# Mutating an antibody Fv against RidA

Our target was the enamine deaminase RidA from Bacteroidota: MEKRVINPWQWQATSAYMQAVEVKQPTATLYCAGQAAIDANGVPSTGDMRAQLRQVLSNVEQVVMAAGYQCRDIVQLRLYTTDTAALFGPEGCFDVFTDWVAVHQIQAAATMVEINFLAYEGLQVEVDAVAVR

The starting Fv, with its heavy chain (HC) and light chain (LC) each numbered sequentially: VH: QVQLQQSGPRLVRPSQTLSLTCAISGDSVSTASKAWNWIRQSPSRGLEWLGYTLYFLKWDNDYAVSVKSRITVNPDTSRNQFTLQLNSVTPEDTALYYCAREFRFGALKYWGQGTLVTVSS VL: QSALTQPASVSGSPGQSITISCTGTSSVVGFLDYVSWYQQHPDKAPKVLLYYANFRMSGVSSRFSGSKSGNTASLTISGLQAEDQADYHCSSFSFDEFLVFGGGTKLTVL

Predicted structure:
């Protein structure tokens, strides 16, 4: 398997994502369901955006590892939020995401969108992933 | 809280190398995905972004097109600082030089005190 | 060539609202709200007021607001005060290099 990062420009460098990731001859591809801030017992978080994002990323890790992959195998991430200001504002927690990406050495293409509602009332952030090996 | 303290010579002769240091407290130069920048300011050109050093999986750099052939920005993890080297200076490189750390989306929240560098014989 | 153009100066009287523009080509702004605004008093380093076009930094007065339409970002200062007299700079990402700054705008409070 060959993996190649493509960045034709540099402005995104501090946002912890790649403009493209090309994969040639993978042996397997893992498509993860979106993870919300719900614990292993199915209990939704009552925490703020920071607490929810930490739970979401922990859930992504657990799903990826349960499938026999490592988080560094992730090549695509999509982040869904109901509150962009809680994520990107001066008191926001986007650093939780960028630190997580760096700790796990993830080189992934990414999309972030704001939406009106997640599947469970009170939840504010969700992440899905695609991994390859 | 992040603080940036600059040091370096204030007078440099033409054709020599301008070297400045930015010492960091309250954070690490190796903090992932944060750009450590050099900016200069002159009356004729205003603020000019010069370049950065950045750690994300590896050390990476970007430099302004106008100085790319002459500039190097390096981290020093052992002393928790980063440096600017600008080679082959001319009087047009006379400016007030700042180091700055990015906060989010290119916003430079933390600035050094500034160093006025004069390039003359 | 600055990819971001600001007026060289603007002026207003105390209590008025003023707007400072920052205009670029589509290649500079990108199509995302990555414009930042800085205030700079004499002999001081620039201070970031706004980023992501309209997010206000903590501790910055609500008299400062930002907007973007097409290839123009705007900083609006309402209830103008004498202490607002300063230079104002915009910045954005660029396709060729990480950051570019506008030429700066000197605000005079009359």
């Amino acid at each position: 398997m060959e993996k190649r990062v493509i960045n034709p420009w540099q402005w995104q460098a501090t946002s912890a994502y790649m403009q493209a990731v090309e994969v040639k001859q993978p042996t397997a591809t893992l498509y993860c369901a979106g993870q919300a801030a719900i614990d292993a017992n199915g209990v939704p978080s009552t925490g703020d955006m920071r607490a929810q994002l930490r739970q979401v990323l922990s859930n992504v890790e657990q799903v990826v590892m349960a499938a026999g992959y490592q988080c560094r195998d992730i090549v695509q991430l999509r982040l869904y939020t109901t509150d962009t200001a809680a994520l990107f504002g001066p008191e926001g927690c986007f650093d939780v995401f960028t630190d997580w990406v760096a700790v796990h050495q993830i080189q992934a293409a990414a999309t972030m969108v704001e939406i009106n509602f997640l599947a469970y009332e009170g939840l504010q952030v969700e992440v899905d992933a695609v991994a390859v090996r | 809280q992040v603080q940036l303290q600059q040091s370096g010579p204030r007078l440099v002769r033409p054709s020599q190398t301008l070297s400045l240091t930015c010492a960091i407290s309250g954070d690490s130069v190796s903090t992932a995905s944060k750009a450590w920048n050099w900016i200069r300011q002159s009356p004729s050109r205003g603020l000019e972004w010069l370049g950065y050093t950045l750690y994300f999986l590896k050390w990476d750099n970007d430099y302004a097109v106008s100085v790319k052939s002459r500039i190097t920005v390096n981290p020093d993890t052992s002393r928790n600082q980063f440096t600017l080297q600008l080679n082959s200076v001319t009087p047009e490189d006379t400016a007030l030089y700042y180091c700055a750390r990015e906060f989010r989306f290119g916003a430079l929240k933390y600035w050094g005190q500034g160093t006025l560098v004069t390039v003359s014989s | 060539q600055s990819a971001l153009t600001q007026p060289a100066s603007v002026s207003g009287s105390p209590g008025q609202s003023i707007t400072i523009s920052c205009t670029g080509t589509s290649s500079v702004v990108g199509f995302l709200d990555y414009v930042s605004w800085y205030q700079q008093h004499p002999d001081k380093a620039p201070k970031v007021l706004l980023y992501y076009a309209n997010f206000r930094m903590s501790g910055v007065s609500s008299r400062f607001s930002g907007s973007k339409s097409g290839n123009t970002a705007s900083l609006t200062i309402s209830g103008l005060q004498a202490e607002d007299q300063a230079d104002y700079h915009c910045s954005s990402f660029s396709f060729d290099e990480f950051l570019v700054f506008g030429g700066g705008t000197k605000l005079t409070v009359l």

Every structure and binding outcome here was estimated by computer, and none was measured.

## LC R56K

The first design carried LC R56K, in CDR-L2, and predicted affinity was about the same. Arginine had only grazed target P90, and lysine, also positively charged, did likewise. The starting Fv remained our working design.

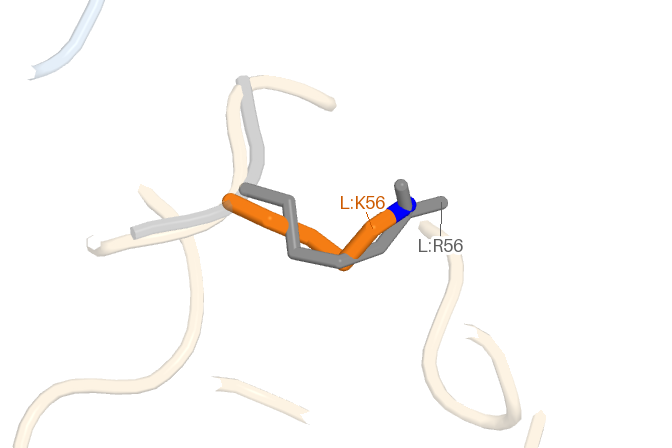
LC R56K, with the old side chain gray and the new one orange; target residues, blue in other close-ups, were too distant to draw. The close-ups each come from a single predicted structure, whose polar contacts are dashed; the description keeps to bonds found in a majority of the models.

## LC F55V

Next door, LC F55V lowered predicted affinity. The phenylalanine had rested against target T84, A85 and F88, whereas the valine could not be placed reliably. A shorter side chain may have failed to span that helical patch, but the uncertain structure left this a guess.

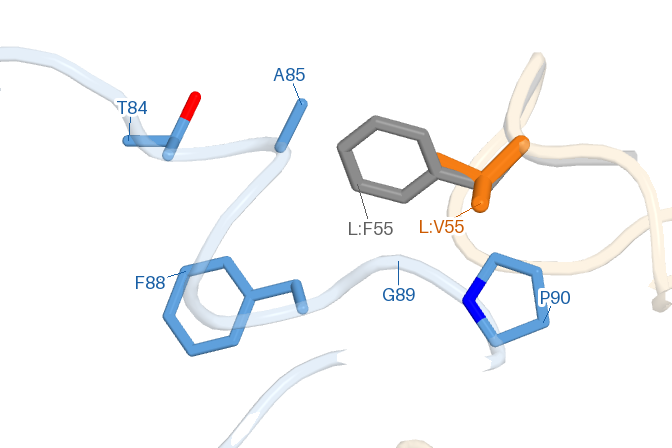
LC F55V beside target T84, A85, F88, G89 and P90.

## HC F105R and LC Y52I

Pairing HC F105R in CDR-H3 with LC Y52I in CDR-L2 gave lower predicted affinity. HC F105 had touched target F88 and F94; arginine kept only F88. The isoleucine met target F88, as the tyrosine had. Placing a charge beside aromatic rings was a plausible cost, although this design could not separate the two mutations.

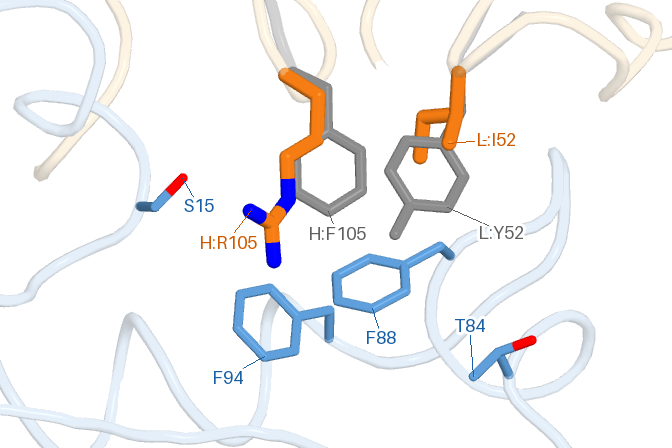
HC F105R and LC Y52I with target S15, T84, F88 and F94.

## LC F93M

With LC F93M, in CDR-L3, predicted affinity hardly moved. Methionine took over the contact with target W11, suggesting that a flexible hydrophobic chain could stand in for the ring. Elsewhere, HC D62 lost target Q10 and LC F98 lost target W11, at no evident cost. The mutation was not kept.

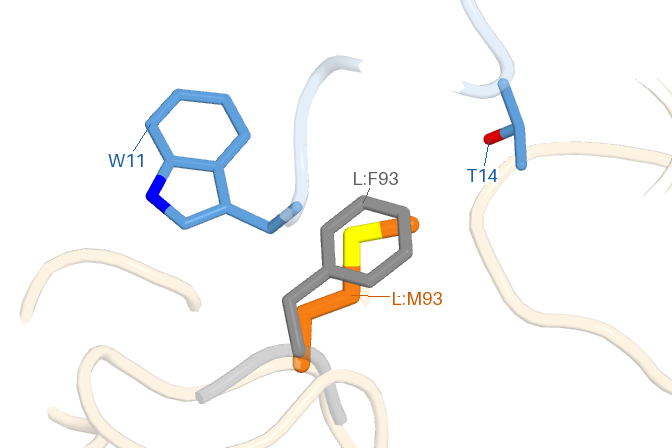
LC F93M near target W11 and T14.

## LC Y52N

Back in CDR-L2, LC Y52N left predicted affinity essentially unchanged. Tyrosine had leaned on target F88, while the small, polar asparagine scarcely reached it. Apparently the tyrosine had contributed little on balance. The starting Fv was still the working design.

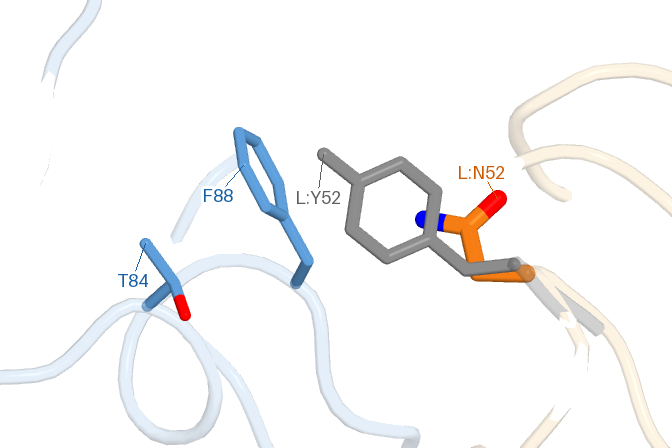
LC Y52N alongside target T84 and F88.

## LC F98I

Predicted affinity was lower with LC F98I. This CDR-L3 phenylalanine had covered target W11 and T14; isoleucine met target Q10 and W11 instead. HC Y52 also gained a hydrogen bond to the target Q10 backbone. Losing the ring's reach to target T14 may have outweighed those additions.

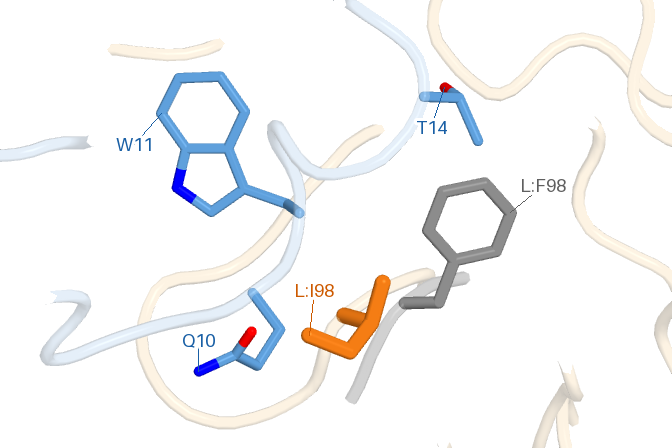
LC F98I with target Q10, W11 and T14.

## LC Y52L

LC Y52L gave higher predicted affinity and became the working design. Both tyrosine and leucine sat against target F88, so the contacts alone did not explain the gain. Recall that asparagine had made no difference here. Perhaps the ring was dispensable, and a compact, nonpolar side chain fitted target F88 better than either tyrosine or asparagine.

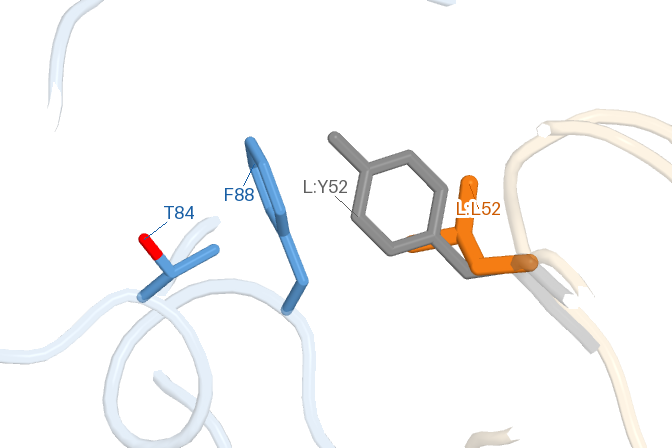
LC Y52L next to target T84 and F88.

## LC S94F

Adding LC S94F to that design made no appreciable difference to predicted affinity, and it was set aside. This CDR-L3 position merely brushed target W11 as either serine or phenylalanine, so the extra bulk seemingly found nothing to cover.

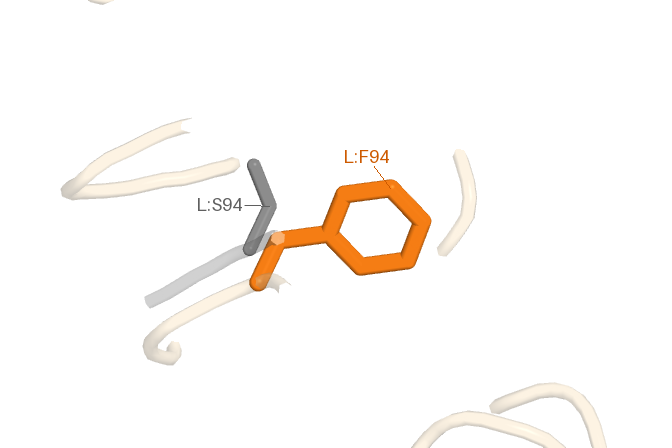
LC S94F, with no target residue near enough to be drawn.

## HC D60Q and HC R104Y

HC D60Q and HC R104Y arrived together, and predicted affinity was higher. In CDR-H3, the arginine had formed a salt bridge with target D95 and hydrogen bonds to the backbone of target F88, G89 and G92. Tyrosine instead nestled against target F88, G92, F94 and D95, hydrogen bonding to the backbone of the last three and to the D95 side chain. In CDR-H2, the glutamine just skimmed target A13, where aspartate had made no lasting contact.

Elsewhere, HC F56 picked up target A16 and LC F55 picked up target T84, while LC Y51 lost its bond to the target G89 backbone. Tyrosine's blend of packing and hydrogen bonding looked the likelier explanation, but this pair could not establish that. Both mutations were carried forward.

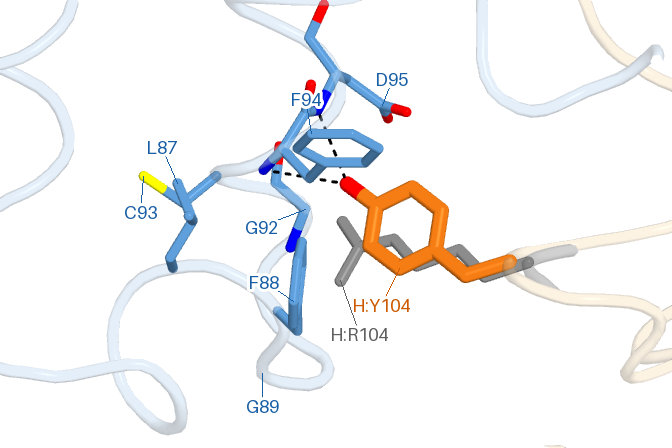
HC R104Y among target L87, F88, G89, G92, C93, F94 and D95.

## LC F93V and LC F98M

Combining LC F93V and LC F98M made predicted affinity far lower. Both CDR-L3 replacements still met target W11, but LC position 98 lost target T14, as it had with isoleucine. Among other shifts, HC Y104 lost its bond to the target F94 backbone. Removing both rings may have loosened the fit, though neither mutation could be blamed individually.

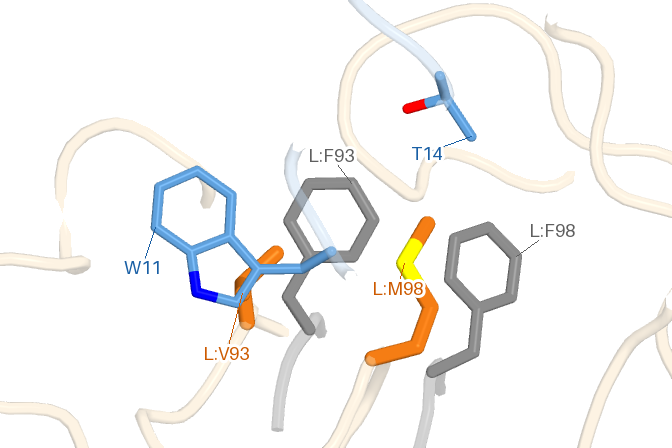
LC F93V and LC F98M beside target W11 and T14.

## LC V29A and LC F55I

For the design with LC V29A and LC F55I, predicted affinity was much lower. In CDR-L1, alanine gave up valine's contact with target W11. In CDR-L2, phenylalanine had spanned target T84, A85, F88 and G89, whereas isoleucine only grazed target G89 and P90. The salt bridge from HC K34 to target D95 also disappeared. Trimming side chains at two separate patches probably cost too much packing, in unknown shares.

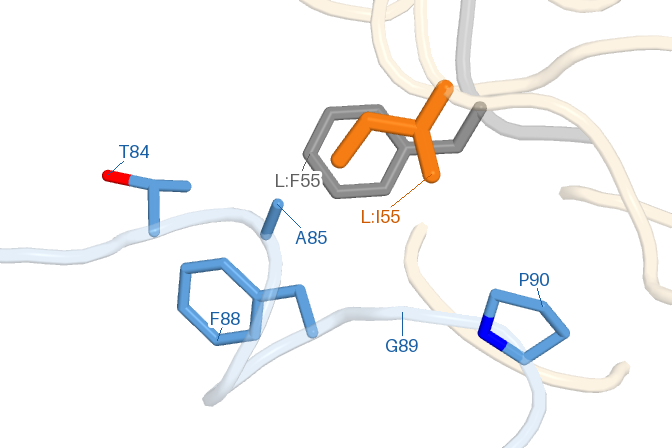
LC F55I with target T84, A85, F88, G89 and P90.

## HC A32S

HC A32S, in CDR-H1, brought higher predicted affinity and joined the working design. Serine added a hydroxyl group, yet like alanine it made only glancing contact with target A102. The contacts offered no explanation for this gain.

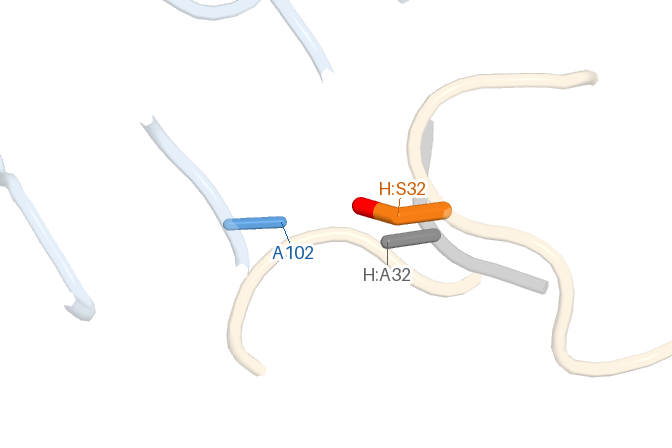
HC A32S near target A102.

## HC F103L

With HC F103L, predicted affinity came out far lower. Leucine still lay against target P90, as phenylalanine had. However, LC V29 and LC F95 lost target W11, while LC F31 gained it. The ring may have supported CDR-H3 and its fit with the light chain, a role that its direct target contact would not reveal.

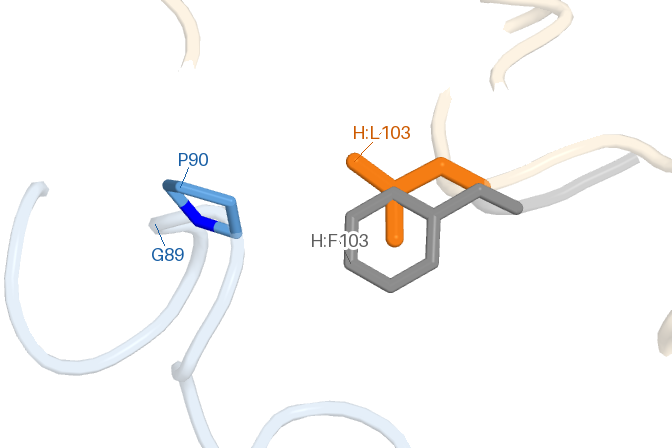
HC F103L alongside target G89 and P90.

## HC Y104R

HC Y104R restored the original arginine, and predicted affinity was lower. The salt bridge to target D95 and the earlier backbone hydrogen bonds returned, but tyrosine's broad packing vanished. Because HC Q60 stayed, this design isolated HC position 104 and supported tyrosine there. Presumably a ring that could also hydrogen bond was worth more than the charge pair.

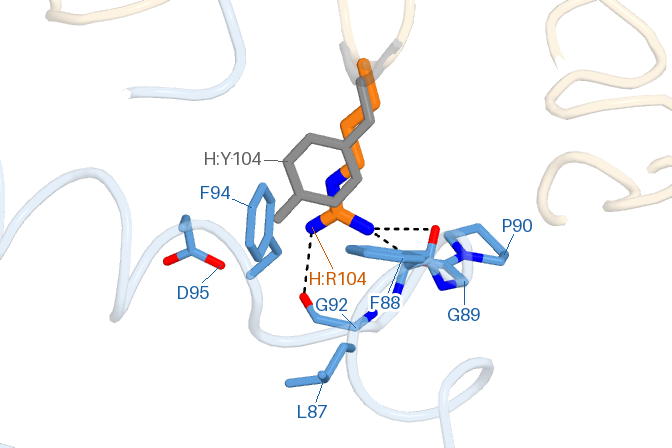
HC Y104R among target residues including F88, G89, G92, F94 and D95.

## HC L57S and HC F103L

Together, HC L57S and HC F103L sharply lowered predicted affinity. In CDR-H2, leucine had rested on target Q105 and Q107; serine only brushed target M18 and Q107. This time HC L103 also lost steady contact with target P90. Since HC F103L alone had been very costly, the serine's own effect remained unclear.

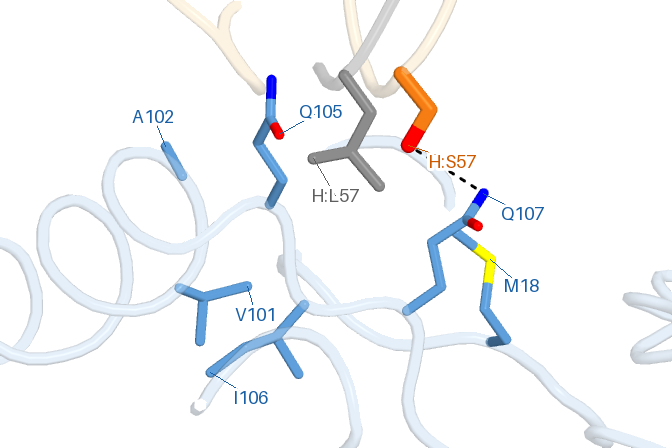
HC L57S with target M18, V101, A102, Q105, I106 and Q107.

## HC E102D

Predicted affinity stayed roughly level with HC E102D, in CDR-H3. Glutamate had pressed against target T14 and hydrogen bonded to it, while the shorter aspartate hardly reached it. HC S33 gained contact with that threonine, possibly compensating. The working design kept its glutamate.

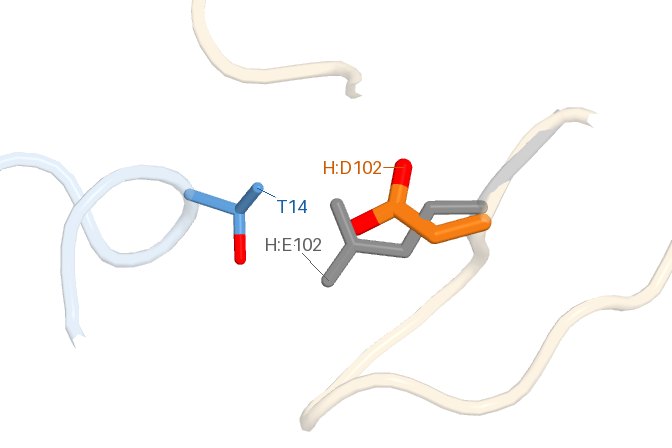
HC E102D beside target T14.

## LC Y52L with HC A32S, D60Q and R104Y

The best design overall carried these four mutations. Its predicted affinity was far higher than the starting Fv's, and its interface was modelled with confidence.

Its sequence: VH: QVQLQQSGPRLVRPSQTLSLTCAISGDSVSTSSKAWNWIRQSPSRGLEWLGYTLYFLKWQNDYAVSVKSRITVNPDTSRNQFTLQLNSVTPEDTALYYCAREFYFGALKYWGQGTLVTVSS VL: QSALTQPASVSGSPGQSITISCTGTSSVVGFLDYVSWYQQHPDKAPKVLLYLANFRMSGVSSRFSGSKSGNTASLTISGLQAEDQADYHCSSFSFDEFLVFGGGTKLTVL

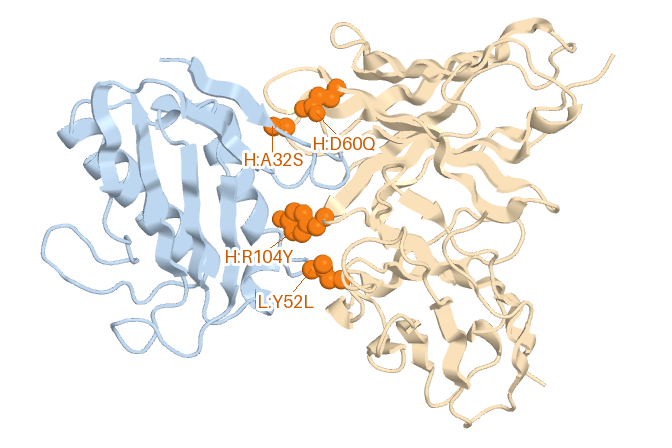
The whole final complex, with the target pale blue, the binder pale orange and the mutated side chains as orange spheres.

So what did this target want? Around target F88, the predictions favored broad hydrophobic coverage: leucine at LC 52, phenylalanine at LC 55, and tyrosine at HC 104, which added hydrogen bonds along target G92, F94 and D95. They strongly favored phenylalanine over leucine at HC 103, beside target P90. HC F105 and the salt bridge from HC K34 to target D95 rounded out this patch, though neither was tested alone.

At the target loop holding W11 and T14, the predictions favored phenylalanine at LC 98, while tolerating methionine at LC 93 and aspartate at HC 102. LC V29, Y34 and F95 also surrounded target W11, and HC L54, F56 and L57 extended the hydrophobic footprint. Serine was preferred to alanine at HC 32, for no visible reason.

The changes to avoid, by these predictions, were smaller aliphatic replacements for the rings at LC 55, LC 98 and HC 103, and trading the tyrosine at HC 104 for arginine, even with a salt bridge on offer.